Researcher: The target is acylphosphatase from Candidatus Curtissbacteria: MNARIHLKITGQVQGVFFRRSAKIEADKLGIVGWVKNSDDGSVEVMTQGEKKSMDKFIKWCNKGPPFAKIEKVDVHWEKELHDFEDFSIHD

The starting binder is this nanobody: QVQLQESGGGLVQAGGSLRLSCVASGRISSTTIMVWFRQAPGKERKFVAAIWDEETRYAESVKGRFTISRDNAKNTVHLQMNSLKPEDTAVYYCHSRDLLLNVHYWGKGTQVTVSS

This is the structural model for those sequences.
């Protein structure tokens, strides 16, 4: 069963290869969507795929790449699915 | 499996330079982040610099003074440390994380001491 989630990740999370790392993890899990840096210093992810893969991705986001400092991962589960073809890095 | 070995540490006067090396026992893949951390006595381990392919990142405290680079042919990462200050005194650790394989390794560290 597929699900869609929106994540907001707070901490020392920009400038630490977070987006590029998230792409590798998402591709490993076979999930689609996007990741971006937000103006408030957070990283936001919109991602879609199997619920098991969503759970694994959330767990990964709580650790992040090796020198990130994760303070909070806010997760919002969405009912409606979107048309994504891949997992992309937005500016 | 993969072993990391740091070298190039030592005692140097403030304003001097040192070049650290970290030799990996295996190939550094394109999905591997190589990182230098340092730990001063009684303090937390802190990020210094990282390299992934040709992209580099630096802690604000070392920006403009330190340069991370890598030599893929020798499976080696370097940290060129210029304009050294007493506050740079620490044990410097090499760290690798392969994001595809989800494995990571730490070196044993090399001591850098900067005297005033």
């Amino acid at each position: 069963m597929n699900a869609r989630i929106h994540l907001k990740i707070t901490g020392q999370v920009q400038g630490v290869f977070f987006r590029r790392s998230a792409k590798i993890e998402a591709d490993k899990l076979g999930i689609v969507g996007w990741v971006k840096n937000s103006d408030d210093g957070s990283v936001e992810v919109m991602t879609q795929g199997e619920k098991k893969s969503m759970d694994k991705f959330i767990k990964w986001c709580n650790k992040g790449p090796p020198f990130a400092k994760i303070e909070k991962v806010d997760v919002h589960w969405e009912k409606e699915l979107h048309d994504f073809e891949d997992f992309s890095i937005h500016d | 499996q993969v072993q990391l070995q740091e070298s190039g540490g030592g005692l140097v006067q403030a304003g001097g330079s040192l070049r650290l090396s970290c030799v990996a026992s295996g190939r550094i893949s394109s999905t591997t982040i190589m990182v230098w951390f340092r730990q001063a006595p009684g303090k937390e381990r802190k990020f210094v610099a990282a390299i992934w392919d040709e992209e580099t990142r630096y802690a604000e405290s070392v920006k403009g003074r330190f340069t991370i680079s890598r030599d893929n042919a020798k499976n080696t990462v370097h940290l060129q440390m210029n304009s050294l200050k007493p506050e740079d005194t620490a044990v410097y650790y090499c760290h690798s994380r392969d994001l595809l394989l989800n494995v990571h390794y730490w070196g044993k560290g090399t001591q850098v001491t900067v005297s005033s």

Modeller: Every structure and binding outcome here is computed from models of the complex, not measured.

Researcher: Numbering each chain sequentially, the first trial is Trp52Ile/His95Val. The binder's Trp52, in CDR2, lies against the target's Phe17, Arg20, Ser21 and Ile24, and His95, in CDR3, against its Pro66. Which way does binding move?

Modeller: Sharply downward, in the prediction, with no reliable placement of the binder. Both swaps replace rings with smaller, branched side chains, which may leave gaps, but their effects can't be separated.

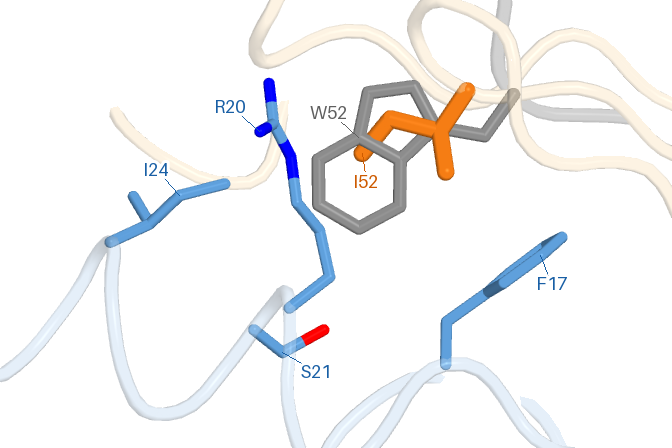
Trp52Ile by the target's Phe17, Arg20, Ser21 and Ile24, with the old side chain gray, the new orange and target residues blue. Throughout, dashed lines are the polar contacts of just the one model drawn; the text counts only contacts that most of the models share.

Researcher: Suppose we introduce Leu99Ser/Leu100Phe in CDR3. Leu99 touches the target's Ser21 and Ile24, Leu100 touches its Lys28, and both make backbone hydrogen bonds to that lysine.

Modeller: Binding would probably weaken greatly, and the docking becomes uncertain. Small, polar serine may cover the target's helix poorly, though the phenylalanine could also contribute.

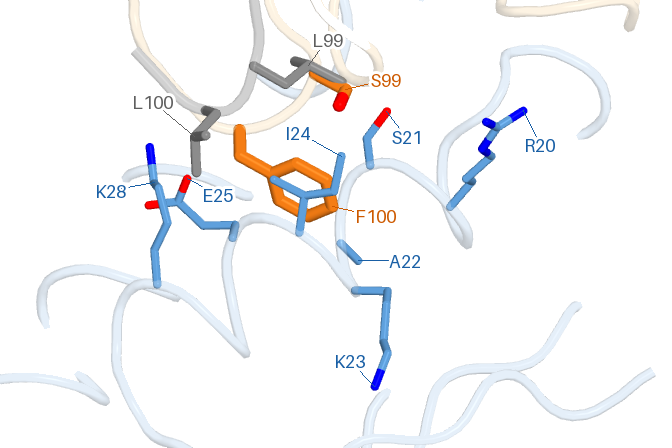
Leu99Ser/Leu100Phe laid onto the earlier design's pose, along the target's Arg20 to Glu25 and Lys28.

Researcher: Would ordering Ser30Arg/Arg97Thr/Leu99Gly/Leu100Phe get me a better binder? Besides those leucines, it changes Ser30 in CDR1, which grazes the target's Arg20, and Arg97, which rests on its Pro66.

Modeller: No, a worse one is predicted. Arg30 finds no lasting partner and Thr97 only brushes Pro66. The backbone bonds survive and Phe100 reaches the target's Ile24, but Gly99 and the binder's Thr31 lose their packing on the helix. That loss plausibly outweighs the gain.

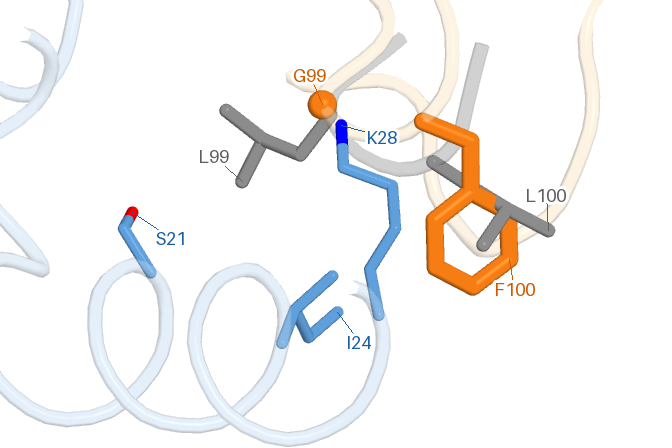
Leu99Gly/Leu100Phe beside the target's Ser21, Ile24 and Lys28.

Researcher: Evaluate Asp53Val/Arg57Tyr, both in CDR2. Asp53 forms a salt bridge with the target's Arg20, while Arg57 lies along its Gly15, Phe17 and Phe67.

Modeller: It probably falls far short of the incumbent, still the starting design. No dependable complex emerges. Valine can't pair with arginine's charge, a likely cost, though the tyrosine may share the blame.

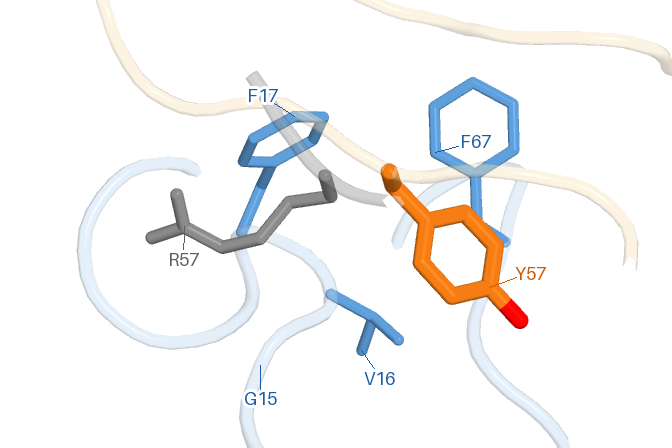
Arg57Tyr near the target's Gly15, Val16, Phe17 and Phe67.

Researcher: Is Ile33Asp/Trp52Phe an upgrade? Ile33, in CDR1, contacts the target's Phe17 and Pro66, and Trp52 spans Phe17 and the adjacent helix.

Modeller: No, a large predicted downgrade, with no trustworthy binding position. Burying aspartate against nonpolar rings would strip water from its charge without compensation. That is my suspicion, but the smaller ring at 52 isn't tested alone.

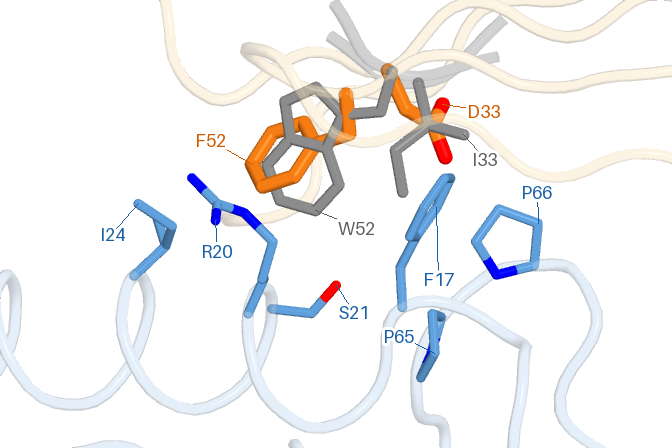
Ile33Asp/Trp52Phe among the target's Phe17, Arg20, Ser21, Ile24, Pro65 and Pro66.

Researcher: What's your verdict on Glu55Gln/Arg57Tyr? Glu55, in CDR2, touches the target's Phe17 and pairs with its Arg20; Arg57 covers Gly15, Phe17 and Phe67.

Modeller: Unfavourable; predicted binding goes down. Gln55 keeps Phe17 but loses the salt bridge, and Tyr57 meets the target's Val16 and Phe67. The binder's Trp52 gains a backbone bond and Leu100 trades one for packing, while Ile33 leaves Pro66 and Phe37 leaves Phe67. The lost charge and looser packing may both matter.

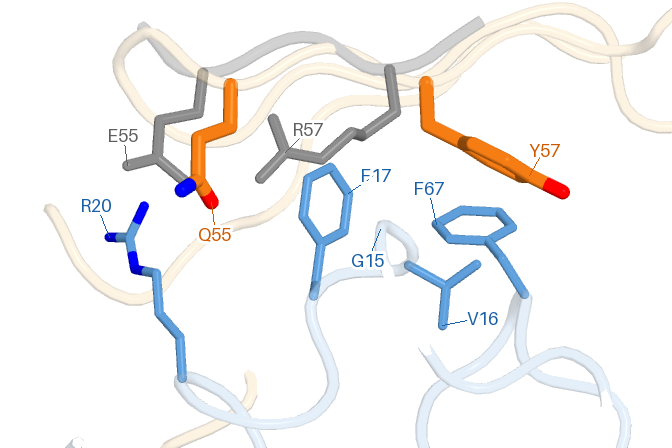
Glu55Gln/Arg57Tyr with the target's Gly15, Val16, Phe17, Arg20 and Phe67.

Researcher: Which direction for Glu54Asp/His104Gln? Neither Glu54 in CDR2 nor His104 in CDR3 has a steady hold on the target.

Modeller: Upward: modelled binding improves, and this becomes the incumbent. Neither new residue makes steady contact either, so the contacts don't explain the gain.

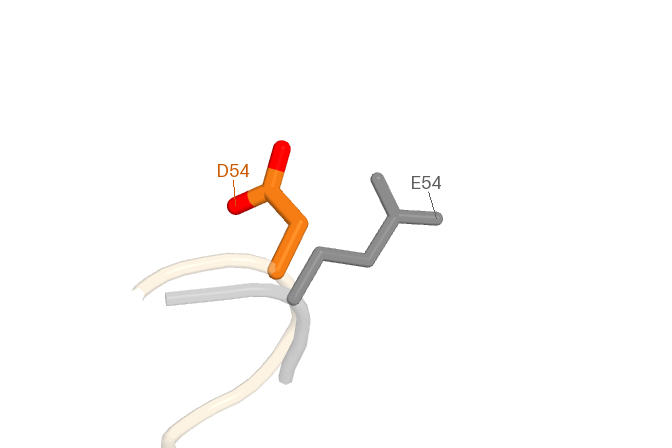
Glu54Asp, with no target residue near enough to draw.

Researcher: What would happen with Ile33Leu/Leu100Phe? Ile33 sits on the target's Phe17 and Pro66, and Leu100 on its Lys28.

Modeller: Binding would probably weaken a great deal. Leu33 keeps the same partners and Phe100 adds the target's Ile24, but the binder's Leu99 loses Ser21, Ile24 and its backbone bond to Lys28. The larger ring may displace its neighbour.

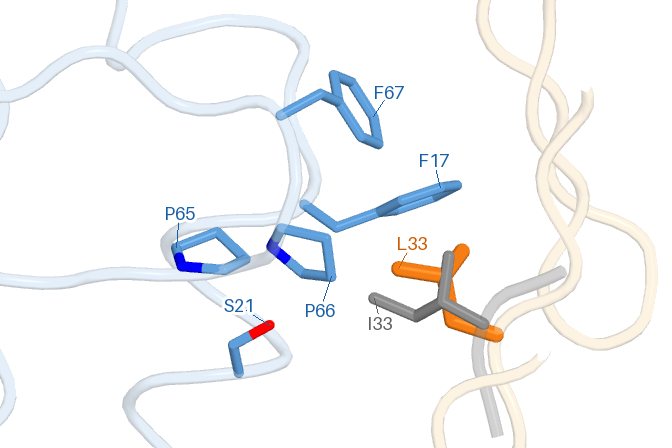
Ile33Leu amid the target's Phe17, Ser21, Pro65, Pro66 and Phe67.

Researcher: Would Ile33Leu/Trp52Leu/Arg57Leu/Leu100Phe be a better binder to order? It repeats that pair and also replaces Trp52, on the target's Phe17 and helix, and Arg57, on its Gly15, Phe17 and Phe67.

Modeller: Yes, it is predicted to be better, and all four swaps enter the incumbent. Leu33, Leu52, Leu57 and the binder's Ala50 gather around Phe17. Its Asp53 now packs against the target's Arg20, and Asp54 gains a salt bridge there. Phe100 covers the target's Ile24 and Lys28, and Leu99 keeps Ile24 while still losing Ser21 and its backbone bond.

The only difference from the previous trial is Trp52Leu/Arg57Leu, so together they reverse the result. Smaller side chains perhaps let CDR2 settle closer.

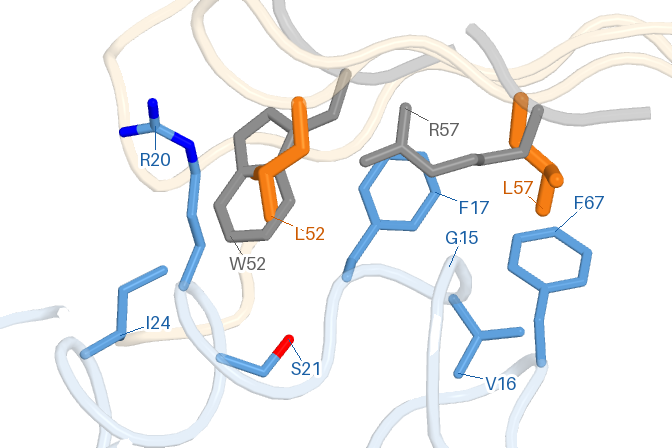
Trp52Leu/Arg57Leu facing the target's Gly15, Val16, Phe17, Arg20, Ser21, Ile24 and Phe67.

Researcher: How does Leu52Ala/Phe100Ile compare with that incumbent? Leu52 contacts the target's Phe17; Phe100 covers its Ile24 and Lys28.

Modeller: It probably underperforms by a wide margin, and its placement is unresolved. Shrinking both side chains likely removes too much nonpolar surface from two patches at once.

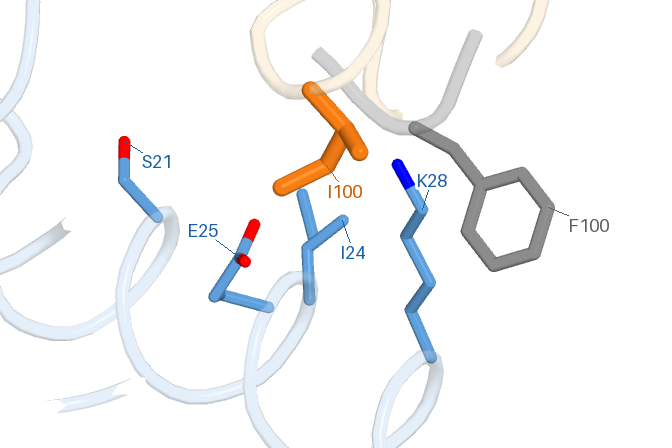
Phe100Ile beside the target's Ser21, Ile24, Glu25 and Lys28.

Researcher: Is Leu52Ile/Leu99Asp an upgrade? Leu52 rests on the target's Phe17, and Leu99 now touches its Ile24 and Pro66.

Modeller: No, a steep downgrade in the models. Ile52 holds Phe17 and adds Ile24, but CDR3 relocates. Asp99 hydrogen-bonds to the target's Trp60, the binder's Asp98 pairs with Lys28, and Phe100 leaves Ile24 for the target's Glu25 and Leu29. A charge at 99 may be unwelcome on the old nonpolar site, and the new contacts apparently don't compensate.

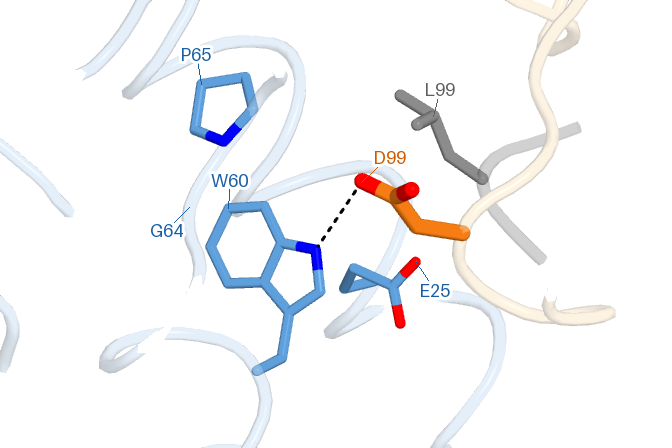
Leu99Asp, with the old binder laid onto the new pose, near the target's Glu25, Trp60, Gly64 and Pro65.

Researcher: And the verdict on Thr56Asn/Phe100Glu? Thr56, in CDR2, skims the target's Phe17, while Phe100 lies across Ile24 and Lys28.

Modeller: Unfavourable; computed binding drops. Asn56 remains marginal. Glu100 keeps the backbone bond to Lys28 but loses the packing and forms no salt bridge. This spot seems to prefer nonpolar cover, which lysine's long hydrocarbon stem can also accept.

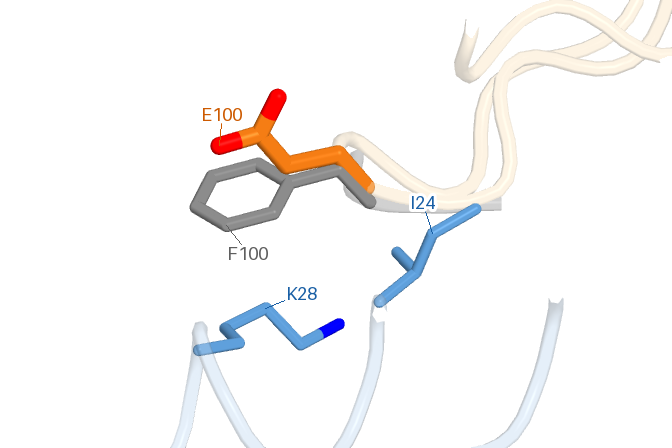
Phe100Glu next to the target's Ile24 and Lys28.

Researcher: Which way does Val35Asp/Asn102Gln send binding? Val35, in CDR1, presses on the target's Phe67, and Asn102, in CDR3, just reaches its Lys28.

Modeller: Downward, by prediction. Gln102 stays peripheral, Asp35 hardly meets Phe67, and the binder's Asp54 and Glu55 lose their salt bridges to the target's Arg20. A carboxylate beside that ring may unsettle the wider interface.

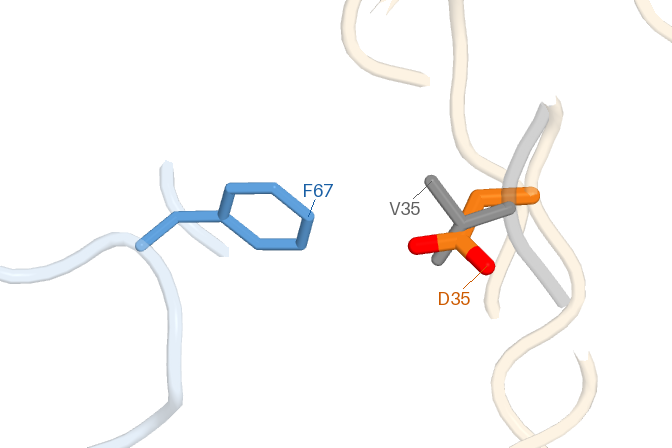
Val35Asp by the target's Phe67.

Researcher: Suppose we make Leu57Met/Arg97Leu. Leu57 contacts the target's Phe17 and Phe67, and Arg97 its Pro66.

Modeller: Binding would likely improve, making this the incumbent. Met57 keeps both rings and adds the target's Val16, while Leu97 only grazes Pro66 and the binder's Ala50 loses Phe67. Flexible methionine may fit these loops better, but removing the charge at 97 could also help.

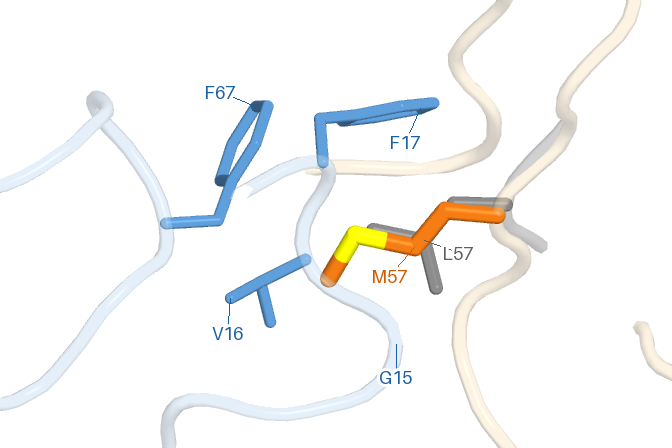
Leu57Met against the target's Gly15, Val16, Phe17 and Phe67.

Researcher: Would ordering Leu33Tyr/Glu55Ile improve on that? Leu33 touches the target's Phe17 and Pro66; Glu55 now contacts just Phe17.

Modeller: No, I'd expect a much worse binder. Tyr33 adds the target's Phe67, Ile55 keeps Phe17, and the binder's Leu99 regains Ser21. However, its Asp53 stops packing on Arg20 and Phe100 leaves Ile24. The bulky ring may wedge the surfaces apart, though losing an acid near Arg20 could contribute.

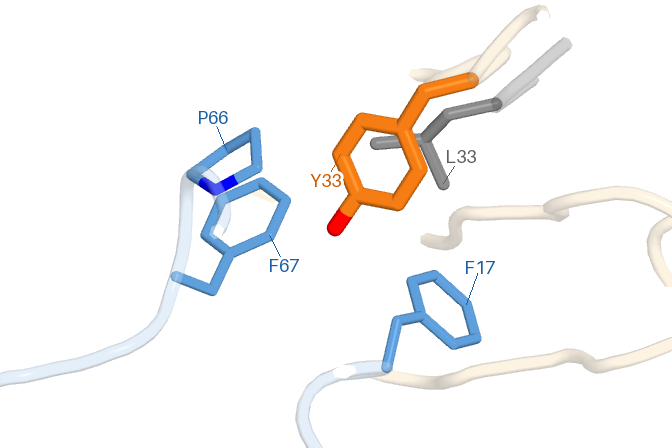
Leu33Tyr among the target's Phe17, Pro66 and Phe67.

Researcher: Evaluate Asp54Glu/Met57Phe. Asp54 pairs with the target's Arg20, and Met57 covers its Val16, Phe17 and Phe67.

Modeller: It probably trails the incumbent. Phe57 keeps those partners and the binder's Ala50 regains Phe67, but Glu54 has no salt bridge and Asp53 loses its packing on Arg20. The longer acid may be misplaced, or the rigid ring may shift CDR2.

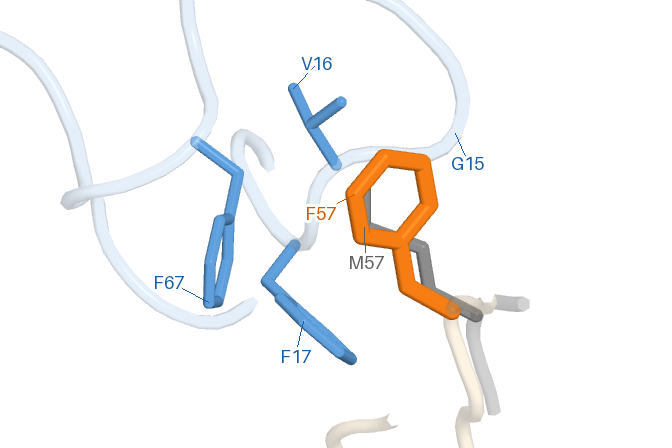
Met57Phe beside the target's Gly15, Val16, Phe17 and Phe67.

Researcher: Is Thr31Val/Leu33Phe an upgrade? Thr31, in CDR1, sits against the target's Ile24, and Leu33 against its Phe17 and Pro66.

Modeller: No, a major predicted downgrade. Val31 keeps Ile24 and the binder's Leu52 reaches it too. Phe33 adds the target's Phe67, but Phe100 comes off Ile24, as it does with tyrosine at 33. That repetition suggests crowding, although neither ring is tested alone.

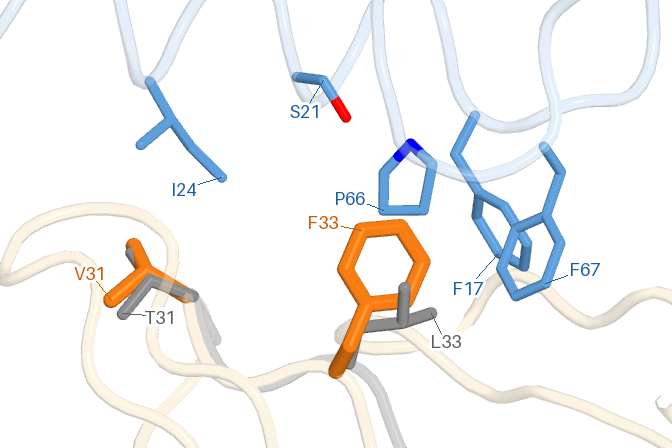
Thr31Val/Leu33Phe with the target's Phe17, Ser21, Ile24, Pro66 and Phe67.

Researcher: Which design comes out best overall?

Modeller: The incumbent that takes up Leu57Met/Arg97Leu. It has a confidently modelled interface and is predicted to bind far better than the start, from which it differs by Ile33Leu/Trp52Leu/Glu54Asp/Arg57Met/Arg97Leu/Leu100Phe/His104Gln.

Its sequence is: QVQLQESGGGLVQAGGSLRLSCVASGRISSTTLMVWFRQAPGKERKFVAAILDDETMYAESVKGRFTISRDNAKNTVHLQMNSLKPEDTAVYYCHSLDLFLNVQYWGKGTQVTVSS

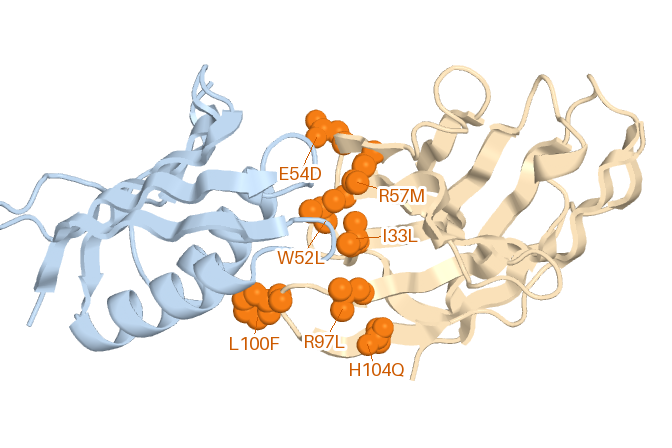
The final complex, with the target pale blue, the binder pale orange and side chains that differ from the start as orange spheres.

Researcher: So what does this target want from a binder?

Modeller: The predictions favor medium-sized nonpolar side chains around the target's exposed loops. The binder's Leu33, Ala50, Leu52 and Met57 surround Phe17, with Glu55 alongside. Leu33 also covers Pro66, while Val35, Met57 and the framework's Phe47 meet Phe67.

On the target's helix, they favor short acids at binder positions 53 and 54 to pair with Arg20. Thr31, Leu99 and Phe100 cover Ile24, and Phe100 also packs against Lys28 and bonds to it through the backbone. Leu33 and Phe100 are favored only in company with the swaps at 52 and 57.

They disfavor designs with acids at 33, 35, 99 or 100, aromatic rings at 33 or 57, or very small residues at 52 or 99. Each of those comes with other swaps, so the individual preferences remain inferences.